# Side-chain choices in a minibinder against urease subunit gamma

The target was urease subunit gamma from Ureaplasma parvum serovar 3.

Target sequence: MNLSLREVQKLLITVAADVARRRLARGLKLNYSEAVALITDHVMEGARDGKLVADLMQSAREVLRVDQVMEGVDTMVSIIQVEVTFPDGTKLVSVHDPIYK

Starting binder sequence: GVIRFTFDFPDGGFRLILEIPEEAFYAFRKRYKNASKEQREALDLIADIIKKKKTVKASAEQILHFFDFLFDDLENLISGDVTIEVQ

In silico complex, binder last:
Amino acid sequence: MNLSLREVQKLLITVAADVARRRLARGLKLNYSEAVALITDHVMEGARDGKLVADLMQSAREVLRVDQVMEGVDTMVSIIQVEVTFPDGTKLVSVHDPIYK
Amino acid sequence: GVIRFTFDFPDGGFRLILEIPEEAFYAFRKRYKNASKEQREALDLIADIIKKKKTVKASAEQILHFFDFLFDDLENLISGDVTIEVQ
């Protein structure tokens, strides 16, 4: 299978999210990149599933709690915006303060 | 203010935009004791951009060292650029 460099970059987000899931299962706290990858992957998968932007904006804020991330990560992740292709076109999903208390 | 990082993946139909409050960045930088050379260089670049209030392009590789890098350990380096701006 020959993937473009950009397709490889998308796969790296998915791999990082899978690593993040395994670390959470082990009771480890996520760093900034792992938290961003996990939330971004949630949005990307929801977009492929054809979920509504409004629903993804809400569900993405339910992925990670403050106690699942390293100290300071929650304040560092203030906004994540993902411009991504849905079945009916490219849309922007904006997730404000995605790491909940 | 905020620091805005735009990771643009144009042919993949994917763009990631991250905003970090300036005060959160400085708090993080203060804590980051055991930084690698690449991480220190990324922190210094971002601090300089904030001080000068400018918009720059940087390689994704440089900036990802700051983020504990989604791509740091992968030999297939990101070819794209990251736009960094202070708002």

Every complex described here was modeled, and every binding outcome was predicted from those models rather than measured.

## The binder's loops and second strand

The first step combined P10E, F28Y and F71L. Binder Pro10 had no steady partner, Phe28 rested on target Met76, and Phe71 grazed target Ile13. The set was predicted to be tolerated, without benefit, so the starting design remained the parent, the design on which new substitutions were made. Tyr28 kept Met76 and also reached target Tyr32, Leu71 settled on target Val15, and Glu10 stayed free. Retaining an aromatic ring at 28 and a hydrophobe at 71 probably made this an even trade.

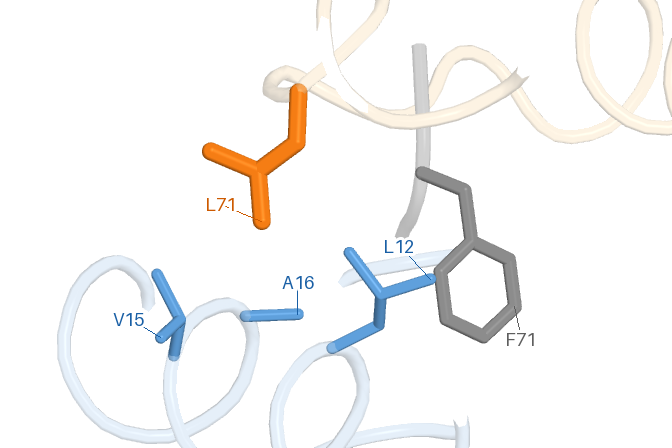
F71L near target Leu12, Val15 and Ala16, with the old binder overlaid on the new pose, the old side chain gray, the new one orange and target residues blue. These views use one predicted model apiece and draw its polar contacts as dashes; some don't hold up in repeat predictions, and the text doesn't count them.

Next came G13V, P21T and A24Y. Binder Gly13 shared a backbone hydrogen bond with target Thr85, while Pro21 and Ala24 lay against target Ser78 and Met76, respectively. The variant was expected to be a much weaker binder and was dropped. It could not be placed reliably on the target, so contacts could not identify the culprit.

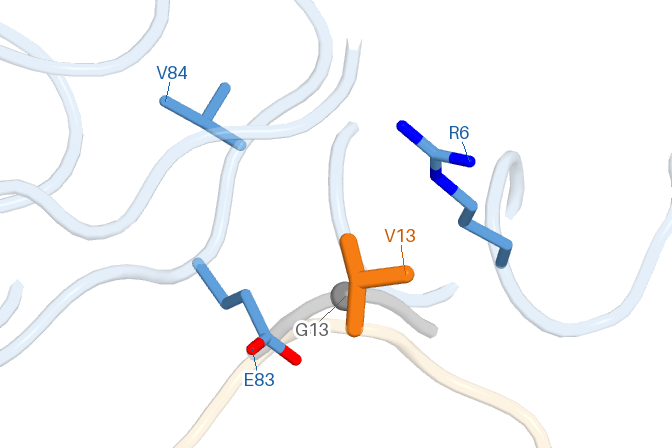
G13V near target Arg6, Glu83 and Val84, with the old binder overlaid on the new pose.

F9Y, F14K and S79V altered three loop positions. Binder Phe9 touched target Gln9, Ser79 brushed target Leu5 and Gln9, and Phe14 sat among target Lys10, Ile13, Thr40, Met44 and Val82. This step was predicted to be severely damaging, and the parent stayed. No trustworthy pose emerged. Putting a charged lysine into the largely nonpolar site of Phe14 was a plausible cause, though it was not tested alone.

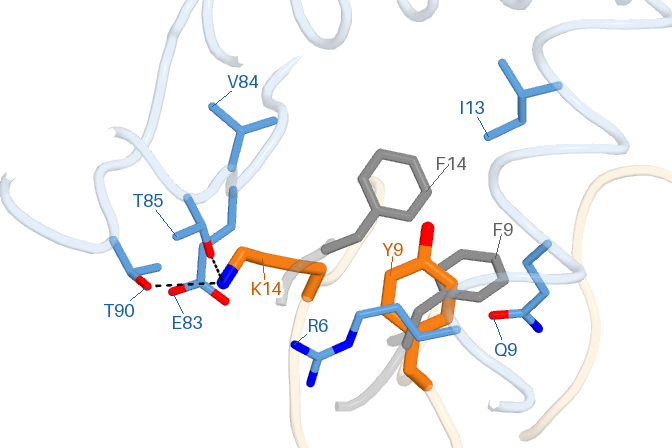
F14K and F9Y with target Arg6, Gln9, Ile13, Glu83, Val84, Thr85 and Thr90.

In D11E, G13L and L70K, the binder residues replaced were Asp11, which skimmed target Arg6, Gly13, bonded to target Thr85, and Leu70, lying on target Ser33. The result was expected to be a weaker binder, with some doubt, and was not kept. Leu13 preserved the backbone bond and leaned on Thr85, Glu11 hydrogen-bonded to the backbone of target Leu5, and Lys70 only grazed target Asn31. Despite some gains elsewhere, binder Ile20 lost target Tyr32 and binder Arg31 lost its bond to target Glu71, which may have tipped the balance.

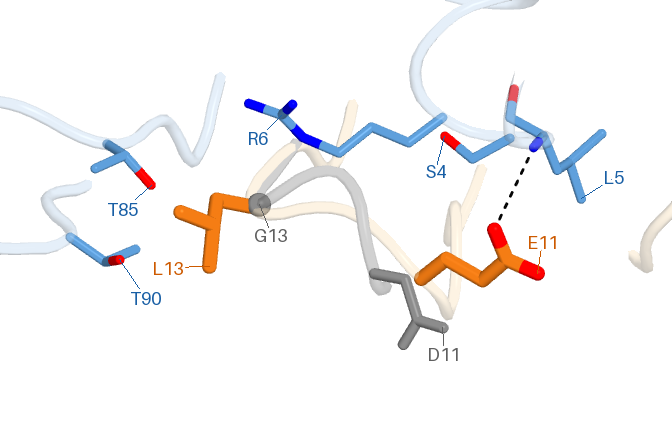
G13L and D11E with target Ser4, Leu5, Arg6, Thr85 and Thr90.

P10E was then paired with R15N and L16F. Binder Pro10 was unengaged, Leu16 touched target Thr40, and Arg15 held target Glu83 through a backbone hydrogen bond, packing and a salt bridge. The combination was predicted to be highly damaging and was discarded. With no dependable pose, the reason remained a guess, but short, neutral asparagine could not have supplied the salt bridge, and phenylalanine may have crowded the strand.

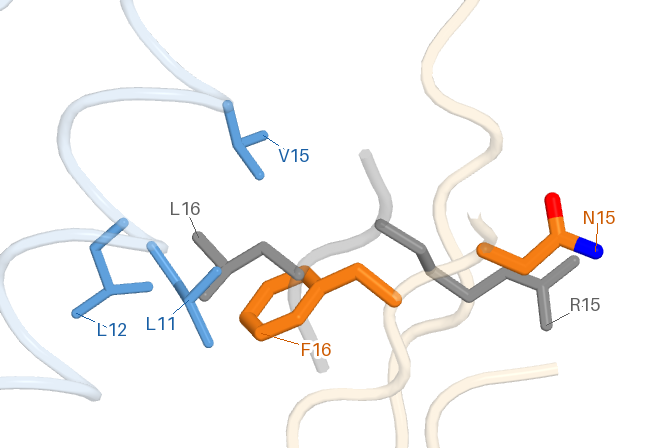
L16F and R15N near target Leu11, Leu12 and Val15, with the old binder overlaid on the new pose.

Another step made G13D, K33S and S79D. Binder Gly13 had its bond to target Thr85, Lys33 had no lasting contact, and Ser79 lay at the fringe of target Leu5 and Gln9. A weaker binder was expected, leaving the parent in place. The pose was too uncertain to explain the loss or assign it to one substitution.

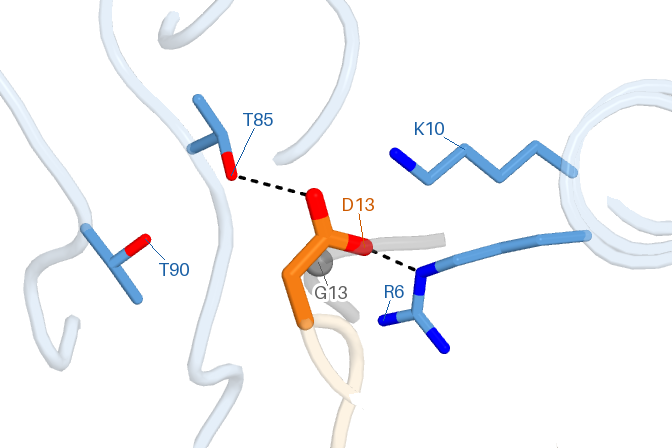
G13D with target Arg6, Lys10, Thr85 and Thr90.

P10E, L18P, L70T and F71L went in together. Binder Leu18 nestled against target Tyr32, Val36 and Ile80, Leu70 met target Ser33, Phe71 brushed target Ile13, and Pro10 had no partner. The four were predicted to be tolerated but offered no gain and were not adopted. Pro18 and Thr70 made only glancing contacts, whereas Glu10 reached target Arg6, Leu71 reached target Val19, and binder Leu16 picked up Val36. Proline usually disrupts a strand, so these additions may have offset a cost at 18.

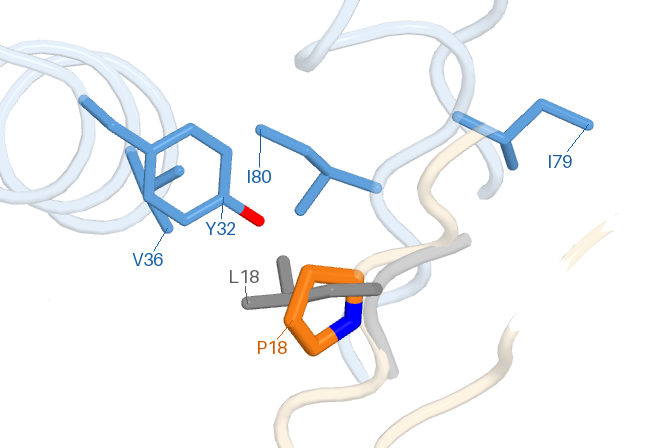
L18P with target Tyr32, Val36, Ile79 and Ile80.

The following step combined G13D, E19I and L70R. Binder Gly13 bonded to target Thr85 and Leu70 touched target Ser33, while Glu19 lay on target Ile79 and used its backbone to bond with both Ile79 and Ser78. This set was predicted to be advantageous and became the parent. Asp13 formed a salt bridge with target Arg6 and a hydrogen bond with Thr85. Ile19 kept the Ile79 contacts but lost the Ser78 bond, and Arg70 found no steady partner. A carboxylate beside Arg6 was an attractive explanation, although G13D had also appeared in a variant predicted to be weaker, so its companions evidently mattered.

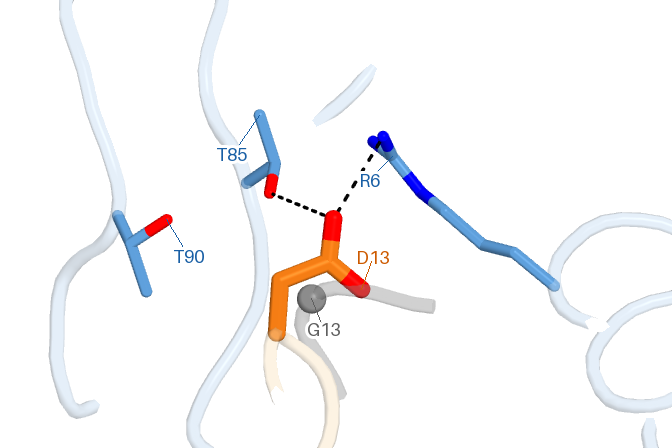
G13D with target Arg6, Thr85 and Thr90.

## The target's strand and N-terminal helix

On that parent, D11V, I17T and P21L were tried. Binder Asp11 grazed target Arg6, Ile17 both packed and paired backbones with target Gln81, and Pro21 sat on target Ser78. The variant was expected to be a far weaker binder and was set aside. Val11 gained target Leu5, Val8 and Gln9, but Thr17 retained only the backbone bond, Leu21 scarcely reached Ser78, and binder Asp13 stopped packing against Arg6. New helix contacts apparently could not repay looser packing along the strand.

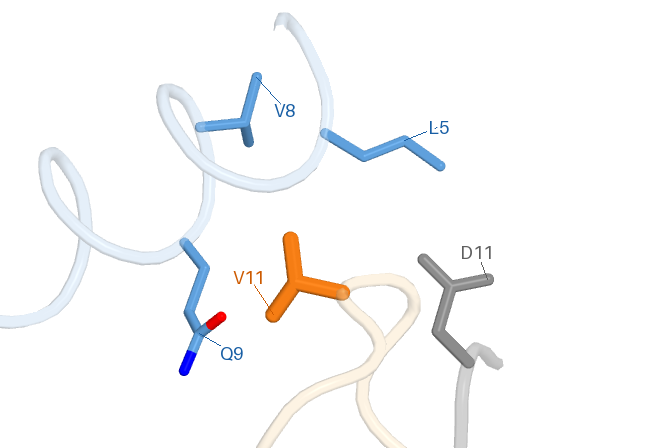
D11V near target Leu5, Val8 and Gln9, with the old binder overlaid on the new pose.

I19E, I78F and S79T followed. Binder Ile19 was paired with target Ile79, while binder Ile78 and Ser79 had no consistent contacts. The step was predicted to be slightly advantageous, and all three substitutions were carried forward. Glu19 recovered its backbone bond to target Ser78, and Phe78 lightly touched target Gln9 and Val36. Thr79 packed against Gln9, and the backbones of binder Thr79 and Leu77 both hydrogen-bonded to it. Better seating of this loop on the target helix may have contributed, as may the restored strand bond.

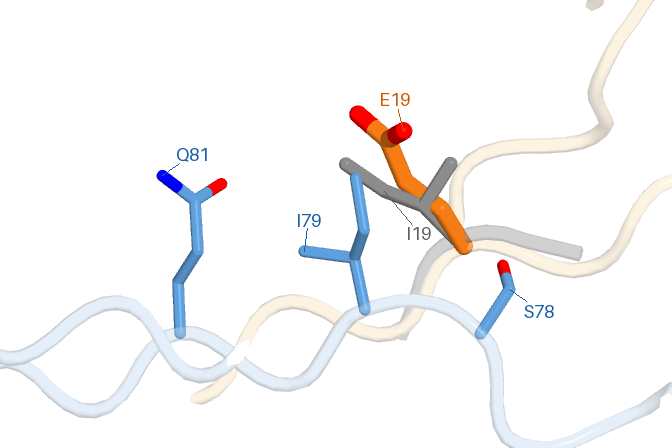
I19E with target Ser78, Ile79 and Gln81.

F14W, F66S and F67L replaced three binder phenylalanines. Phe14 now lay among target Arg6, Lys10, Ile13, Met44 and Val84, Phe66 touched target Met76, and Phe67 touched target Tyr32 while its backbone bonded to target Ser33. The changes were predicted to be tolerated, and the parent was retained. Trp14 kept the same neighbors and added target Gln9. Ser66 let go of Met76, but Leu67 covered both Tyr32 and Met76. The site around 14 seemed to accept a larger aromatic ring, and Leu67 may have made up for the ring lost at 66.

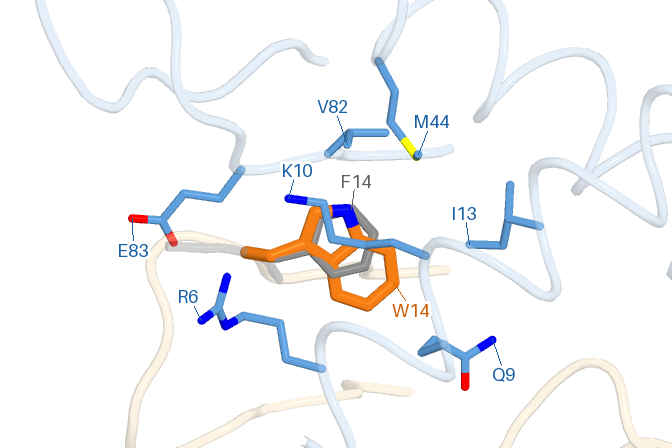
F14W with target Arg6, Gln9, Lys10, Ile13, Met44, Val82 and Glu83.

P21L was next combined with D68S and N76V. Binder Pro21 rested on target Ser78, the Asp68 backbone bonded to target Ser33, and Asn76 brushed target Leu12. Predicted to be very damaging, the set was rejected. It gave no reliable pose to interpret. Replacing Pro21 had again accompanied a large loss, however, hinting that its rigid ring shaped the end of the strand.

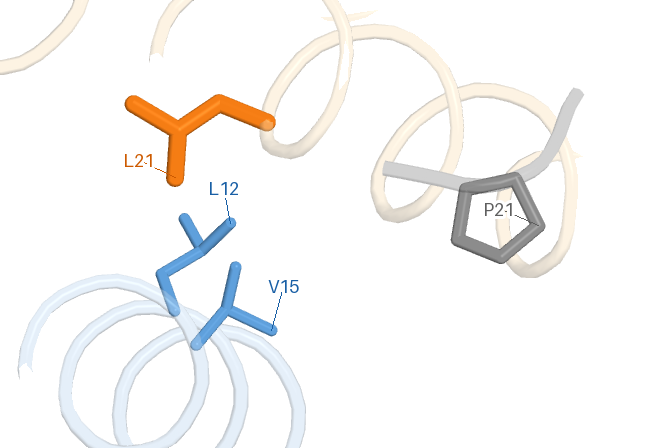
P21L near target Leu12 and Val15, with the old binder overlaid on the new pose.

## The binder's helices and the loop beside target Ser33

E23D, F28Y, D68G and R70T made up the next step. Binder Glu23 and Arg70 had no steady partners, Phe28 lay on target Met76, and Asp68 bonded through its backbone to target Ser33. The variant was expected to be a slightly stronger binder and took over as parent. Tyr28 and Gly68 preserved those contacts, Asp23 stayed free, and Thr70 skimmed target Val19 and Glu34. Elsewhere, binder Phe25 reached Met76, binder Tyr32 reached target Met70, and binder Arg31 formed a salt bridge with target Glu71, although some strand and loop contacts lapsed. The first helix may have settled more closely, but no single substitution could be credited.

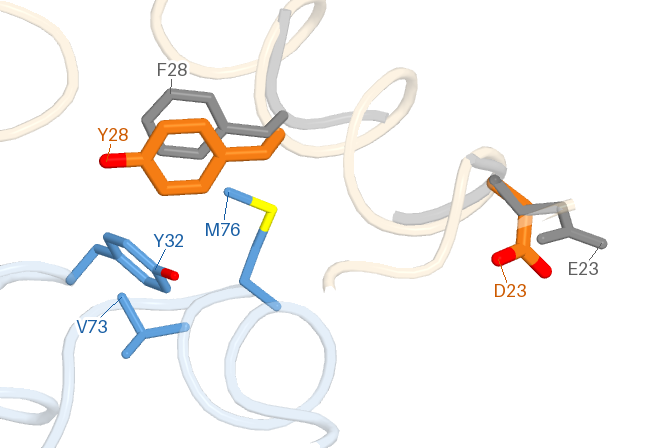
F28Y and E23D with target Tyr32, Val73 and Met76.

A60I, E61R and D72K changed binder Ala60 and Glu61 in the third helix and Asp72 in the following loop, none of which steadily touched the target. They were predicted to be tolerated, with no advantage, and were left behind. The new side chains were equally unengaged, which probably explained why even two charge reversals mattered little amid some reshuffling of other contacts.

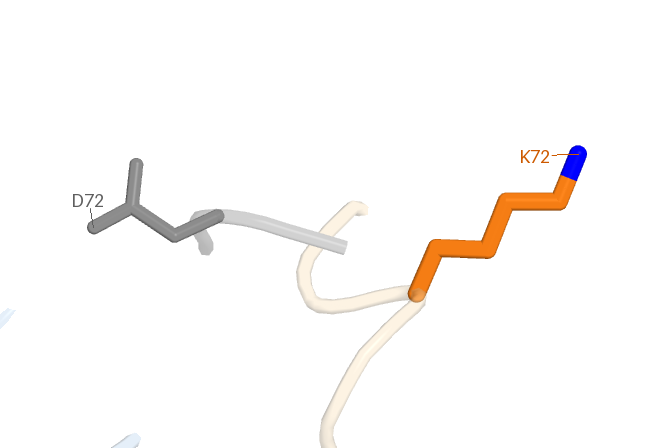
D72K, with the old binder overlaid on the new pose and no target residue close enough to draw.

## The paired strands and their flanking loops

R15Y, L18I, P21H and L77S were introduced together. Binder Arg15 paired and formed a salt bridge with target Glu83, Leu18 touched target Val36 and Ile80, and Pro21 touched target Ser78. Binder Leu77 lay against target Ile13, Ser33 and Ala37, with its backbone bonded to Gln9. A much weaker binder was expected, and the parent stood. No pose was credible enough to show why, though the step removed Arg15 and Pro21, both replaced in earlier large losses, along with a well-packed leucine at 77.

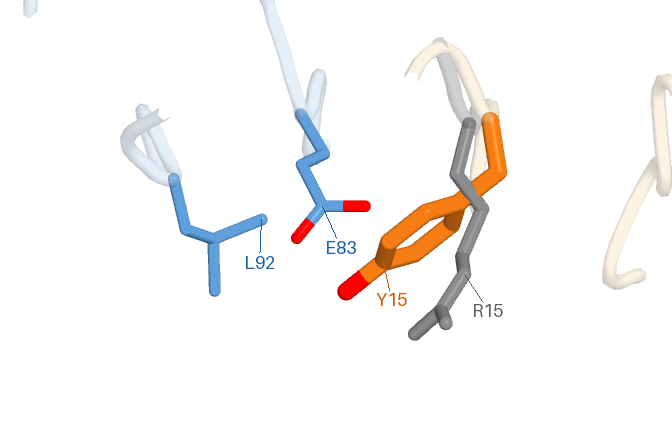
R15Y with target Glu83 and Leu92.

Then came I20F, G68L and F71Y. Binder Ile20 lay against target Tyr32 and Met76, Gly68 bonded to target Ser33, and Phe71 covered target Val15 and Val19. The trio was predicted to be strongly damaging and was not carried forward. Phe20 kept both partners, but Leu68 barely reached Ser33 and Tyr71 had no stable contact. Binder Phe25 and Arg31 also lost target Met76 and Glu71, respectively. Extra bulk may have displaced the helix and loop, and a hydroxyl at 71 may have suited the valine patch poorly.

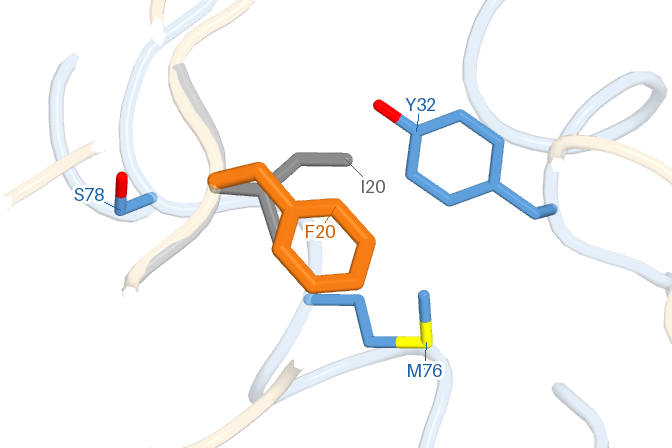
I20F with target Tyr32, Met76 and Ser78.

D13G, F78I and T79S restored three starting residues. In this parent, binder Asp13 only brushed target Arg6, Glu83, Val84, Thr85 and Thr90, while Phe78 leaned on target Gln9 and the Thr79 backbone bonded to it. The reversal was predicted to be damaging, so the parent was kept. Gly13 bonded to Thr85, Ile78 moved to target Leu12, and Ser79 retained the Gln9 bond. Binder Phe9 and Phe14 both lost Arg6, suggesting that the replaced residues had together helped position their neighbors.

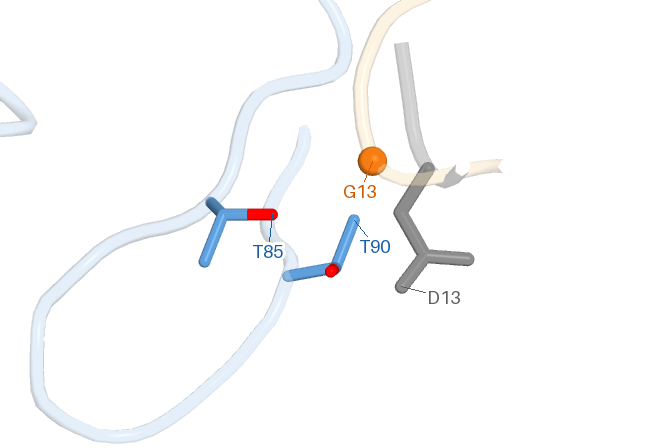
D13G with target Thr85 and Thr90.

## The whole interface

The best design came from the step that made E23D, F28Y, D68G and R70T. Relative to the start, it carried G13D, E23D, F28Y, D68G, L70T, I78F and S79T. It was expected to be a far stronger binder than the starting design, with moderate confidence in its modeled interface.

Final binder sequence: GVIRFTFDFPDGDFRLILEIPEDAFYAYRKRYKNASKEQREALDLIADIIKKKKTVKASAEQILHFFGFTFDDLENLFTGDVTIEVQ

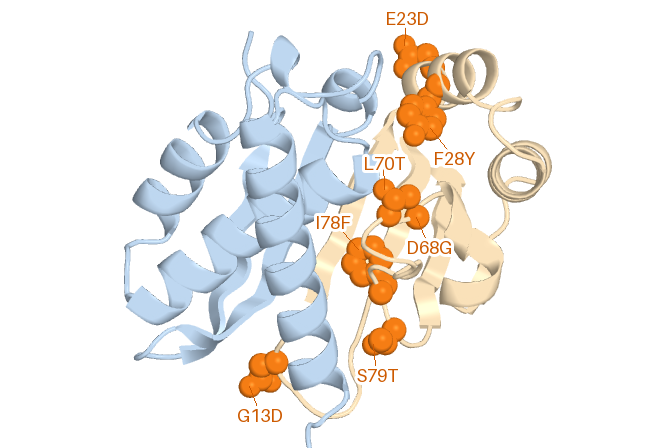
The final complex, with the target pale blue, the binder pale orange and side chains that differ from the start shown as orange spheres.

The predictions favored a binder strand whose Arg15, Ile17 and Glu19 paired backbones with target Glu83, Gln81 and Ile79. They pointed toward a positive charge at 15, a branched hydrophobe at 17 and proline at 21, while 19 accepted glutamate or isoleucine. Beside that strand, they favored an aromatic ring at 14, either phenylalanine or tryptophan, against target Ile13, Met44 and Val84.

Around this core, the preferred models covered target Met76 with binder Ile20, Phe25, Tyr28 and Phe66, and matched target Glu71 with binder Arg31. They placed nonpolar side chains at binder positions 71 and 77, against target Val15 and Val19 and against Ile13 and Ala37, respectively, with loop backbones bonding to target Ser33 and Gln9. Binder Asp13, Phe78 and Thr79 were favored as a group.

The predictions argued against replacing binder Pro21 or Arg15, putting lysine at 14, or enlarging 20, 68 and 71 together. Because every step changed several residues, these preferences remained inferences from combinations.